Minibinder variants against the C-type lectin domain of the sea urchin sperm receptor for egg jelly

Target, from Strongylocentrotus purpuratus: AFGYCYLWERVDYNWTQARESCIDQGRGAELASIHSAEENAFVYAQIRRYAWIGLSDQVTEGVFDYADGTPVDYLSFPDKNKQSETRDCVYVKHLRVDNWSLLDCRANKTSICK

Starting binder, 84 residues: SEEERRSERARTVLMFQKEIGGRPENIWAYFDEDNNFLDAIAGRKKLSLKELAAYVLEKAREEYEKTGKPSLKKMIEKLEKVVN

In silico complex, binder last:
């Protein structure tokens, strides 16, 4: 079990707008980071639409970092060989495994805040 | 179901785990754009809406104390009316 508390915001935003929406919610709020399979499953158990999380390579191309500064110690990508310079941000899908995908950060998705 | 339709109207979903009866339970609580409480569900147990609202209120208060998030403050105010 984990002690995190999340907000899923169901308005579609690009990644930057989603991040700003999370930050506007209070001190230390950010797009969510996900650090285990258990956390990943909890986040998506009731989500019916795709959602941005805080992982992106916008600071250094090809190097993925969380907006909240936490370590990238868990990944759930279906195709680890697929990389694109136009796919800089990560969203999560309603799937039990391999449920993260890369997408252009200007696309619109719902978002998860921590 | 009607509960699913209420959850589909939600702008915001608060998601957390809470120990209930000595066991961890996953709880999802659904709020509209004005932070009115719409519905909640537990992953394994069938609990009444009033019971769920009470747990959600307890969690929201704990998180508000830690974070100061304005959305939580608004949710607490609205939840108090539902629980009381």
């Amino acid at each position: 079990a984990f002690g995190y508390c999340y907000l899923w915001e169901r308005v579609d935003y690009n990644w930057t707008q989603a991040r700003e929406s999370c930050i506007d919610q209070g001190r230390g709020a950010e797009l969510a980071s996900i650090h285990s399979a258990e956390e990943n499953a909890f986040v998506y158990a009731q989500i019916r639409r795709y959602a941005w999380i805080g992982l992106s390579d916008q600071v250094t191309e090809g190097v993925f970092d969380y907006a909240d500064g936490t370590p990238v110690d868990y990944l759930s990508f279906p195709d680890k060989n697929k990389q694109s310079e136009t796919r800089d941000c990560v969203y999560v899908k309603h799937l039990r495994v391999d449920n993260w995908s890369l997408l252009d950060c200007r696309a619109n998705k719902t978002s998860i805040c921590k | 179901s009607e509960e699913e339709r209420r959850s589909e109207r939600a702008r915001t979903v608060l998601m957390f785990q809470k120990e209930i009866g000595g066991r961890p339970e996953n709880i999802w609580a659904y709020f509209d754009e004005d932070n009115n409480f719409l519905d909640a569900i537990a992953g394994r147990k069938k609990l009444s809406l009033k019971e769920l609202a009470a747990y959600v209120l307890e969690k929201a208060r704990e998180e508000y104390e830690k974070t100061g998030k304005p959305s939580l403050k608004k949710m607490i105010e609205k939840l108090e009316k539902v629980v009381n």

The site centres on the target strand from Cys5 to Glu9, which pairs with the binder's first strand. Flanking it are a target helix bearing Phe42, Ala45 and Gln46, and a patch around target Gln25. All structures and outcomes here come from computation, not measurement. Each round makes changes to the working design, the best binder so far.

1. Binder Lys69, in a loop, rests against target Gln25. Which way does affinity move with K69S? Prediction: sharply upward, and the change is kept. Ser69 hydrogen-bonds to target Gln25, including its backbone, and binder Thr67 now meets target Gly26. A short side chain probably lets the loop approach more closely.

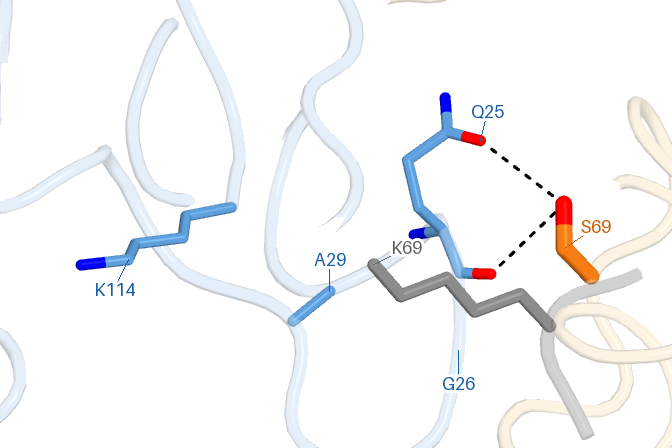
K69S beside target Gln25, Gly26, Ala29 and Lys114, with the old side chain gray, the new one orange and target residues blue. Each close-up shows one of several predicted models, with close polar atoms joined by dashes; some don't hold up in repeat predictions, and the text doesn't count them.

2. Binder Ser7 grazes target Arg10, while binder Ala10 and Arg11 make backbone hydrogen bonds with it. Does S7T+A10L+R11T affect binding? Prediction: it seems to, weakening it greatly. No reliable bound structure emerges. The end of the strand pairing may be disturbed, though no single change can be blamed.

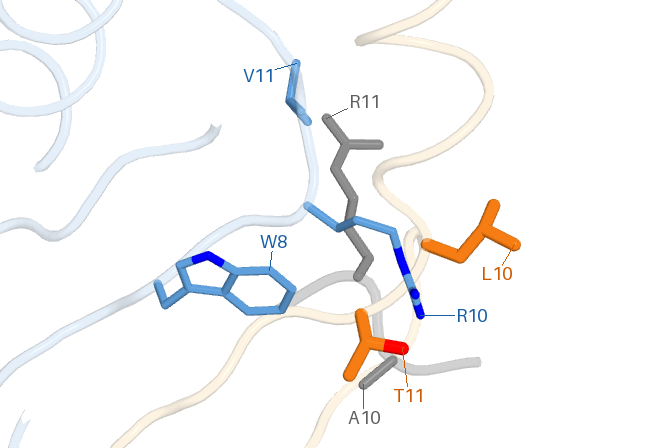
R11T and A10L, overlaid on the earlier pose, near target Trp8, Arg10 and Val11.

3. Binder Trp28, on the second strand, covers target Phe42, Ala45 and Gln46, and binder Ser69 bonds to target Gln25. Is binding lost with W28Q+S69Q? Prediction: yes, it declines steeply. The new contacts are uncertain, and either flank of the site could be responsible.

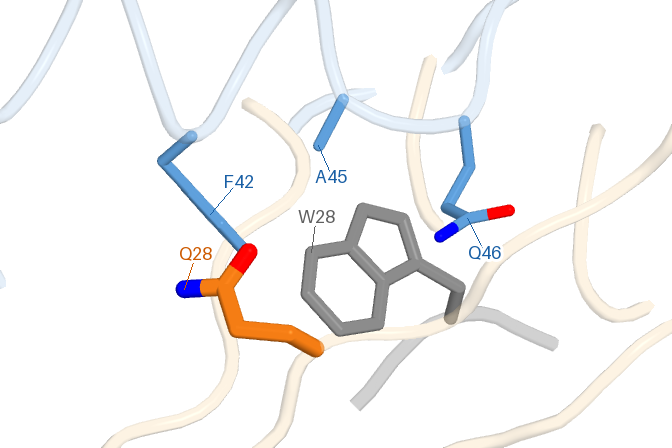
W28Q on the earlier pose, facing target Phe42, Ala45 and Gln46.

4. Binder Thr12 touches target Leu7, binder Trp28 the target helix, and binder Thr67 target Gly26 and Arg27. Which binds more strongly, T12Y+W28S+T67S or the working design? Prediction: the working design, by far. The variant cannot be placed with confidence. Tyrosine might crowd the paired strands, but its effect is not isolated.

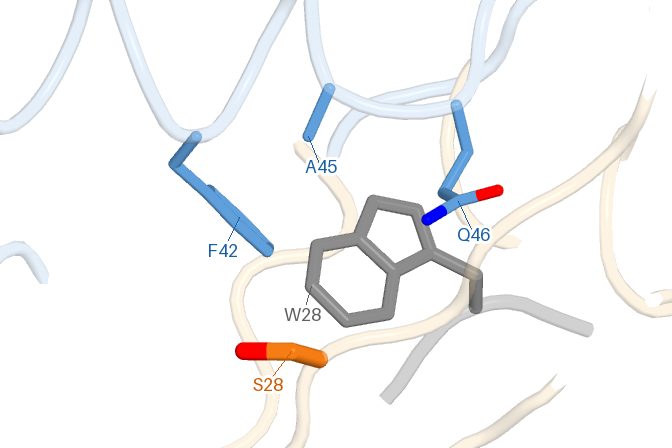
W28S on the earlier pose, with target Phe42, Ala45 and Gln46.

5. Binder Arg11 lies against target Val11, binder Gln17 brushes target Ala1, Phe2 and Phe42, and binder Trp28 covers the target helix. Can R11H+Q17M+W28S out-bind the working design? Prediction: no, it falls far short. There are no dependable contacts to explain why.

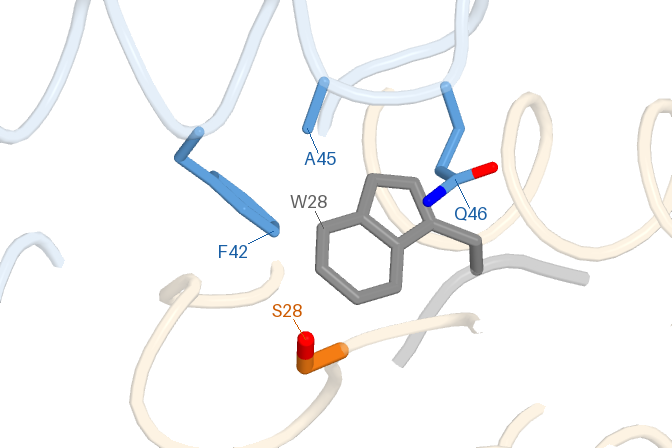
W28S overlaid on the earlier pose beside target Phe42, Ala45 and Gln46.

6. Binder Thr12 contacts target Leu7, while binder Thr67, in the second helix, meets target Gly26 and the backbone of target Arg27. Where does affinity go with T12R+T67I? Prediction: far downward. The binder's placement is uncertain. Both small hydroxyl-bearing residues become bulkier, which one or both sites may not accommodate.

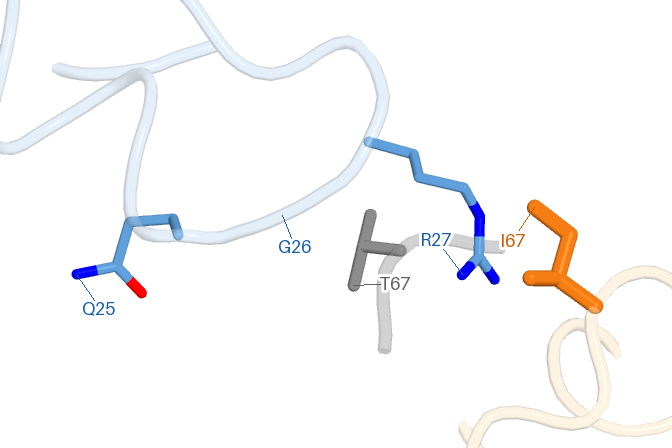
T67I on the earlier pose, near target Gln25, Gly26 and Arg27.

7. Binder Val13 pairs with target Trp8, binder Ile41 touches target Gln46, and binder Glu65 has a backbone hydrogen bond with target Arg27. Does V13I+I41K+E65Y alter binding? Prediction: apparently so, as binding weakens severely. With no trustworthy complex, the cause stays open.

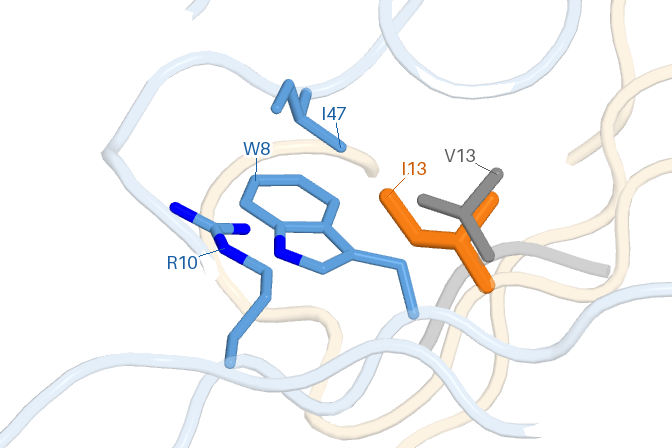
V13I among target Trp8, Arg10 and Ile47.

8. Binder Ser69 hydrogen-bonds to target Gln25. Is binding lost with S69Q alone? Prediction: yes, it drops heavily. No clear binding mode remains. Glutamine can also form hydrogen bonds, so its length, like lysine's, is the likelier problem. This change could by itself account for round 3.

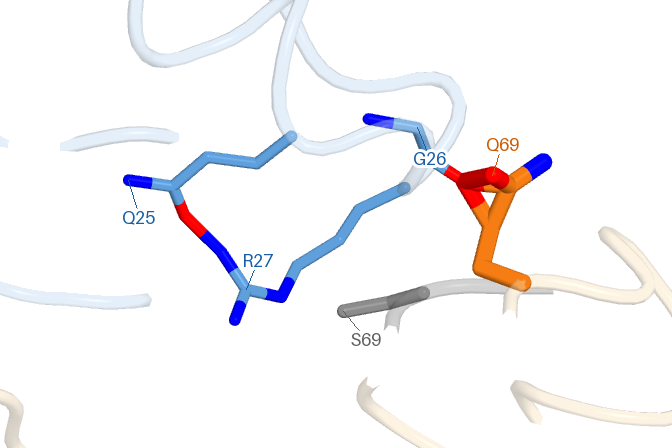
S69Q beside target Gln25, Gly26 and Arg27.

9. Binder Arg11 pairs backbones with target Arg10 and leans on target Val11. Which binds more strongly, R11E or the working design? Prediction: the working design, by a wide margin. The variant's contacts are unresolved. Charge repulsion is plausible, since target Glu9 is near enough to form a salt bridge with binder Arg11 in the starting design.

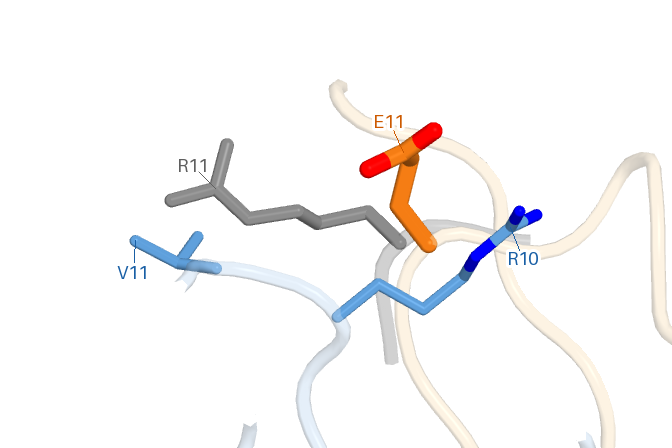
R11E next to target Arg10 and Val11.

10. Binder Thr12, Trp28 and Thr67 contact the target at Leu7, the Phe42 helix and Gly26, respectively. Can T12F+W28S+T67S beat the working design? Prediction: no, it trails badly. As in round 4, no convincing complex forms. Phenylalanine in place of tyrosine brings no rescue, so ring bulk or the shared changes may be at fault.

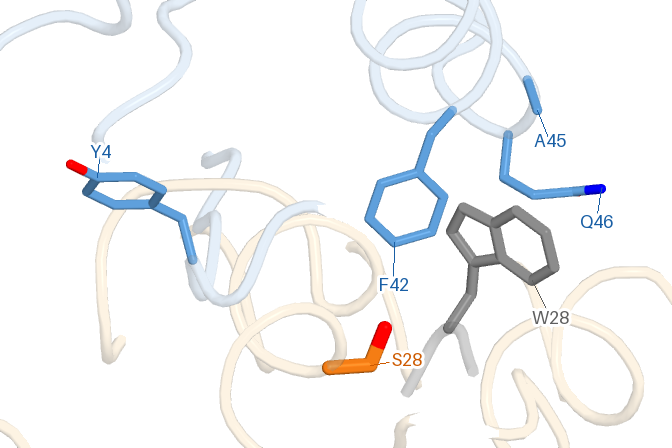
W28S on the earlier pose, with target Tyr4, Phe42, Ala45 and Gln46.

11. Binder Glu63, in the second helix, sits against target Cys5. Which way does affinity move with E63D? Prediction: steeply downward. The bound arrangement becomes uncertain. Aspartate keeps the charge but is one carbon shorter, which suggests that reach matters here.

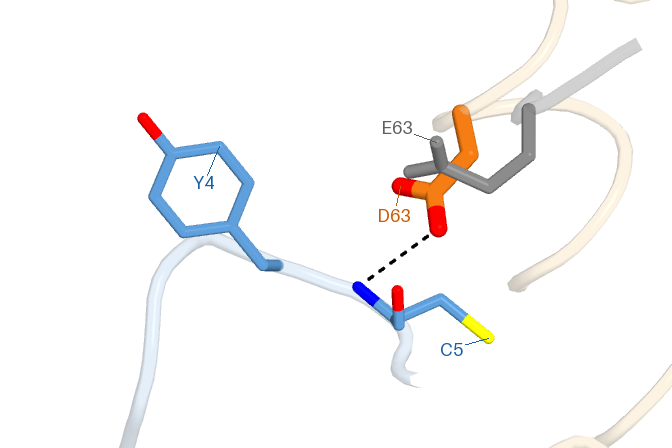
E63D near target Tyr4 and Cys5.

12. Binder Ala10 bonds to target Arg10, binder Met15 nestles among target Tyr6, Phe42 and Val43, and binder Thr67 meets target Gly26. Does A10D+M15V+T67W affect binding? Prediction: it seems to, with a large loss. No reliable fit is found. Valine may underfill methionine's hydrophobic niche, or tryptophan may crowd the target loop.

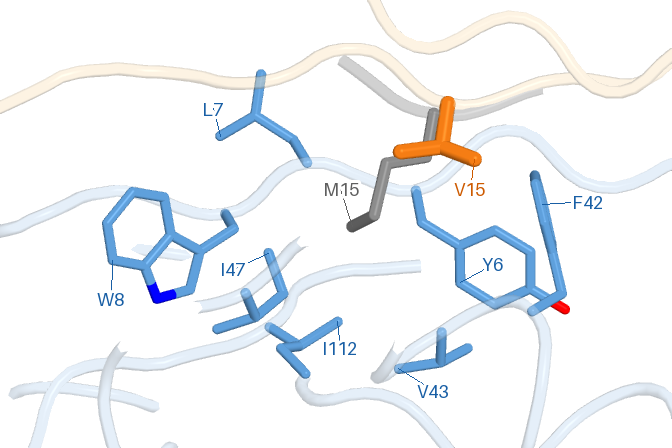
M15V on the earlier pose, among target residues including Tyr6, Trp8, Phe42 and Val43.

13. Binder Trp28 lies on the target helix, where binder Tyr30 hydrogen-bonds to target Gln46. Is binding lost with W28S+Y30F? Prediction: yes, it declines sharply. The new interface is undefined. Phenylalanine lacks tyrosine's hydroxyl, and losing that along with the tryptophan ring may leave too little hold on the helix.

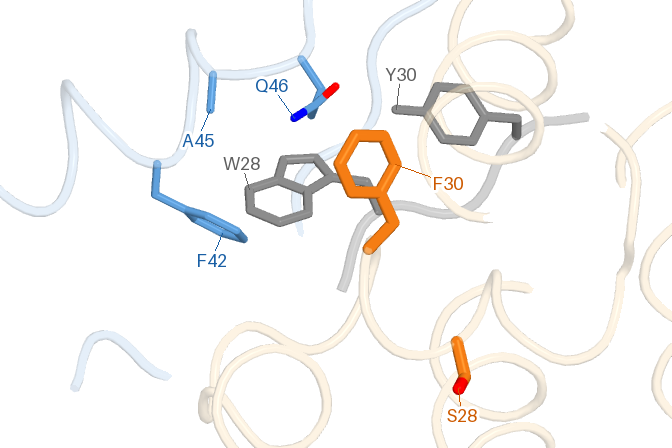
W28S and Y30F on the earlier pose, facing target Phe42, Ala45 and Gln46.

14. Binder Met15 pairs with target Tyr6, binder Gln17 skims target Phe2, and binder Ser69 bonds to target Gln25. Which binds more strongly, M15V+Q17F+S69L or the working design? Prediction: the working design, by a long way. The variant has no dependable placement. Leucine's size fits the earlier trouble at position 69, though the other changes may contribute.

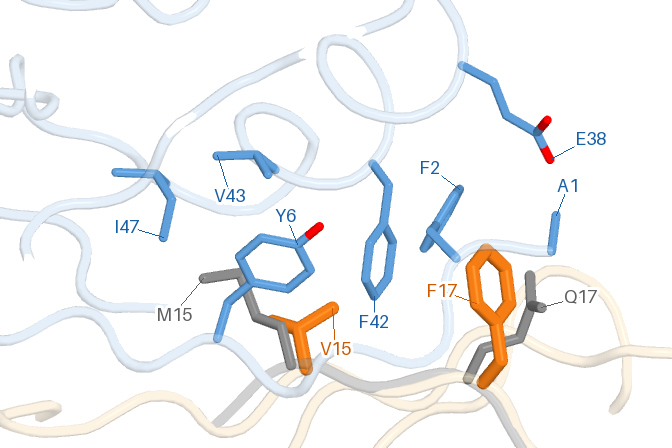
M15V and Q17F on the earlier pose, near target residues including Phe2, Tyr6 and Phe42.

15. Binder Arg9 only grazes target Arg10, and binder Arg11 rests on target Val11. Can R9E+R11M out-bind the working design? Prediction: no, it falls short, though not drastically. Met11 preserves the backbone pairing, but its packing shifts from target Val11 to Arg10. That shift or the lost positive charge may explain the decline.

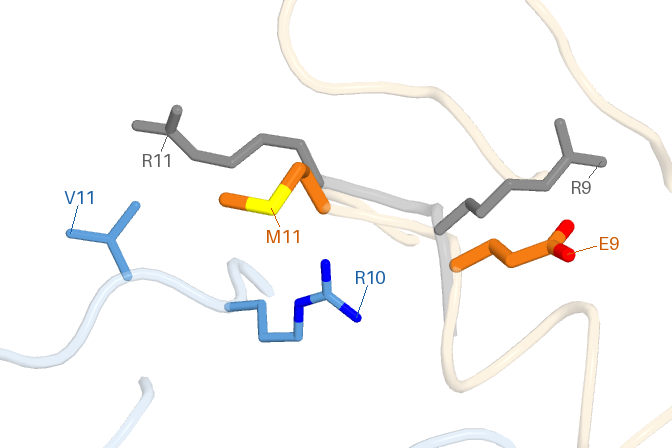
R11M and R9E beside target Arg10 and Val11.

16. Binder Arg11 contacts target Arg10 and Val11, and binder Tyr30 bonds to target Gln46. Where does affinity go with R11K+Y30T? Prediction: strongly downward. No credible complex results. Lysine retains the charge, so arginine's shape, tyrosine's reach or both may matter.

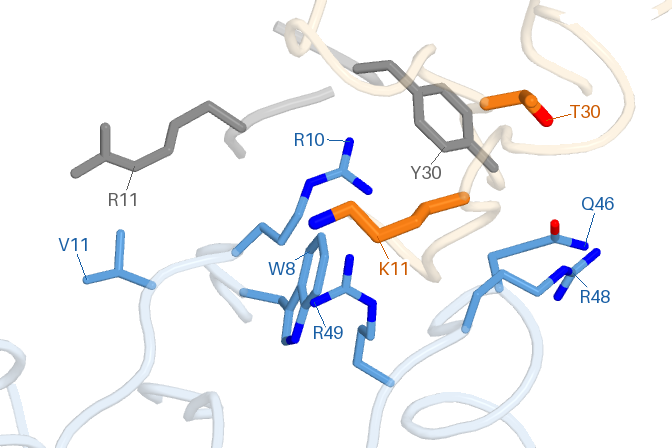
R11K and Y30T on the earlier pose, with target residues including Arg10, Val11 and Gln46.

17. Binder Ser7, in the first helix, brushes target Arg10, Gln46 and Arg48. Binder Trp28 covers the target helix, and binder Ser71, in the third helix, hydrogen-bonds to target Gln25. Does S7R+W28S+S71M affect binding? Prediction: it seems to, for binding improves, and all three changes are kept. Arg7 makes a backbone hydrogen bond with target Arg10, Ser28 hydrogen-bonds to target Gln46, and Met71 lies against target Leu7 and Gln25. Binder Glu8 gains a salt bridge to target Arg10, binder Thr12 a hydrogen bond to target Glu9, and binder Met15 contact with target Trp8, while binder Phe16 and Ile41 leave target Cys5 and Gln46. Tryptophan at 28 thus appears dispensable in this combination, although no change earns individual credit.

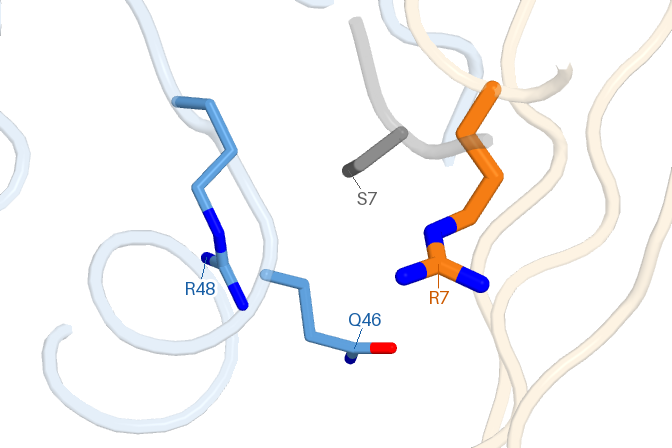
S7R near target Gln46 and Arg48.

18. Binder Glu63 touches target Cys5, and binder Ser69 bonds to the backbone of target Gln25. Is binding lost with E63R+S69A? Prediction: no, much is gained, and both changes stay. Arg63 hydrogen-bonds to the backbones of target Cys5 and Lys114 and lies along target Leu7, while Ala69 tucks against target Gln25. Binder Gln17 extends the strand pairing to target Tyr4 and leaves target Ala1. Binder Leu14 shifts from target Cys5 to Leu7, binder Phe16 regains target Cys5, and binder Met15 stops packing against target Tyr6. Arginine's reach and hydrogen-bond donors plausibly help while alanine keeps the loop compact, but their effects are not separated.

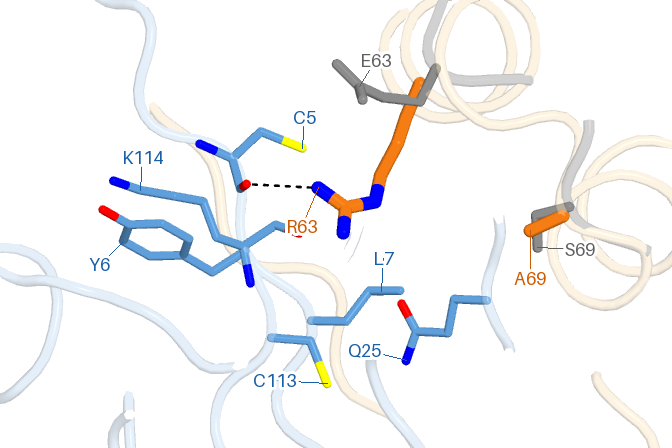
E63R and S69A with target Cys5, Tyr6, Leu7, Gln25, Cys113 and Lys114.

The best design overall carries S7R+W28S+E63R+K69A+S71M and is predicted to bind far better than the start.

Final binder: SEEERRRERARTVLMFQKEIGGRPENISAYFDEDNNFLDAIAGRKKLSLKELAAYVLEKARERYEKTGAPMLKKMIEKLEKVVN

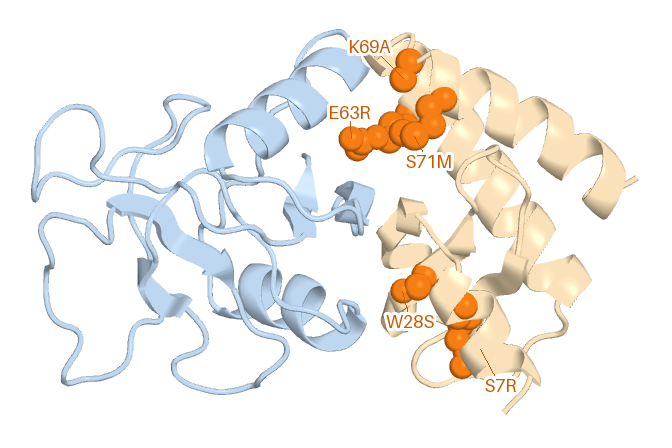
The whole final complex, with the target pale blue, the binder pale orange and side chains that differ from the start as orange spheres.

What does this target want from a binder? The predictions favor a strand whose positions 11, 13, 15 and 17 pair with the backbones of target Arg10, Trp8, Tyr6 and Tyr4. The best design keeps arginine at 11, threonine at 12, and methionine at 15 reaching toward target Trp8 and Phe42. Beside the strand, the predictions favor a small residue at binder position 69 and a long one at 63, particularly arginine bonding to the target backbone. Binder Arg7, Ser28 and Met71 are supported only as a group.

The clearest things to avoid in the binder are lysine or glutamine at 69, aspartate at 63 and glutamate at 11. Bulky residues at 12 or 67, valine at 15 and replacement of Tyr30 also go with weaker predicted binding, but that evidence comes only from combined changes.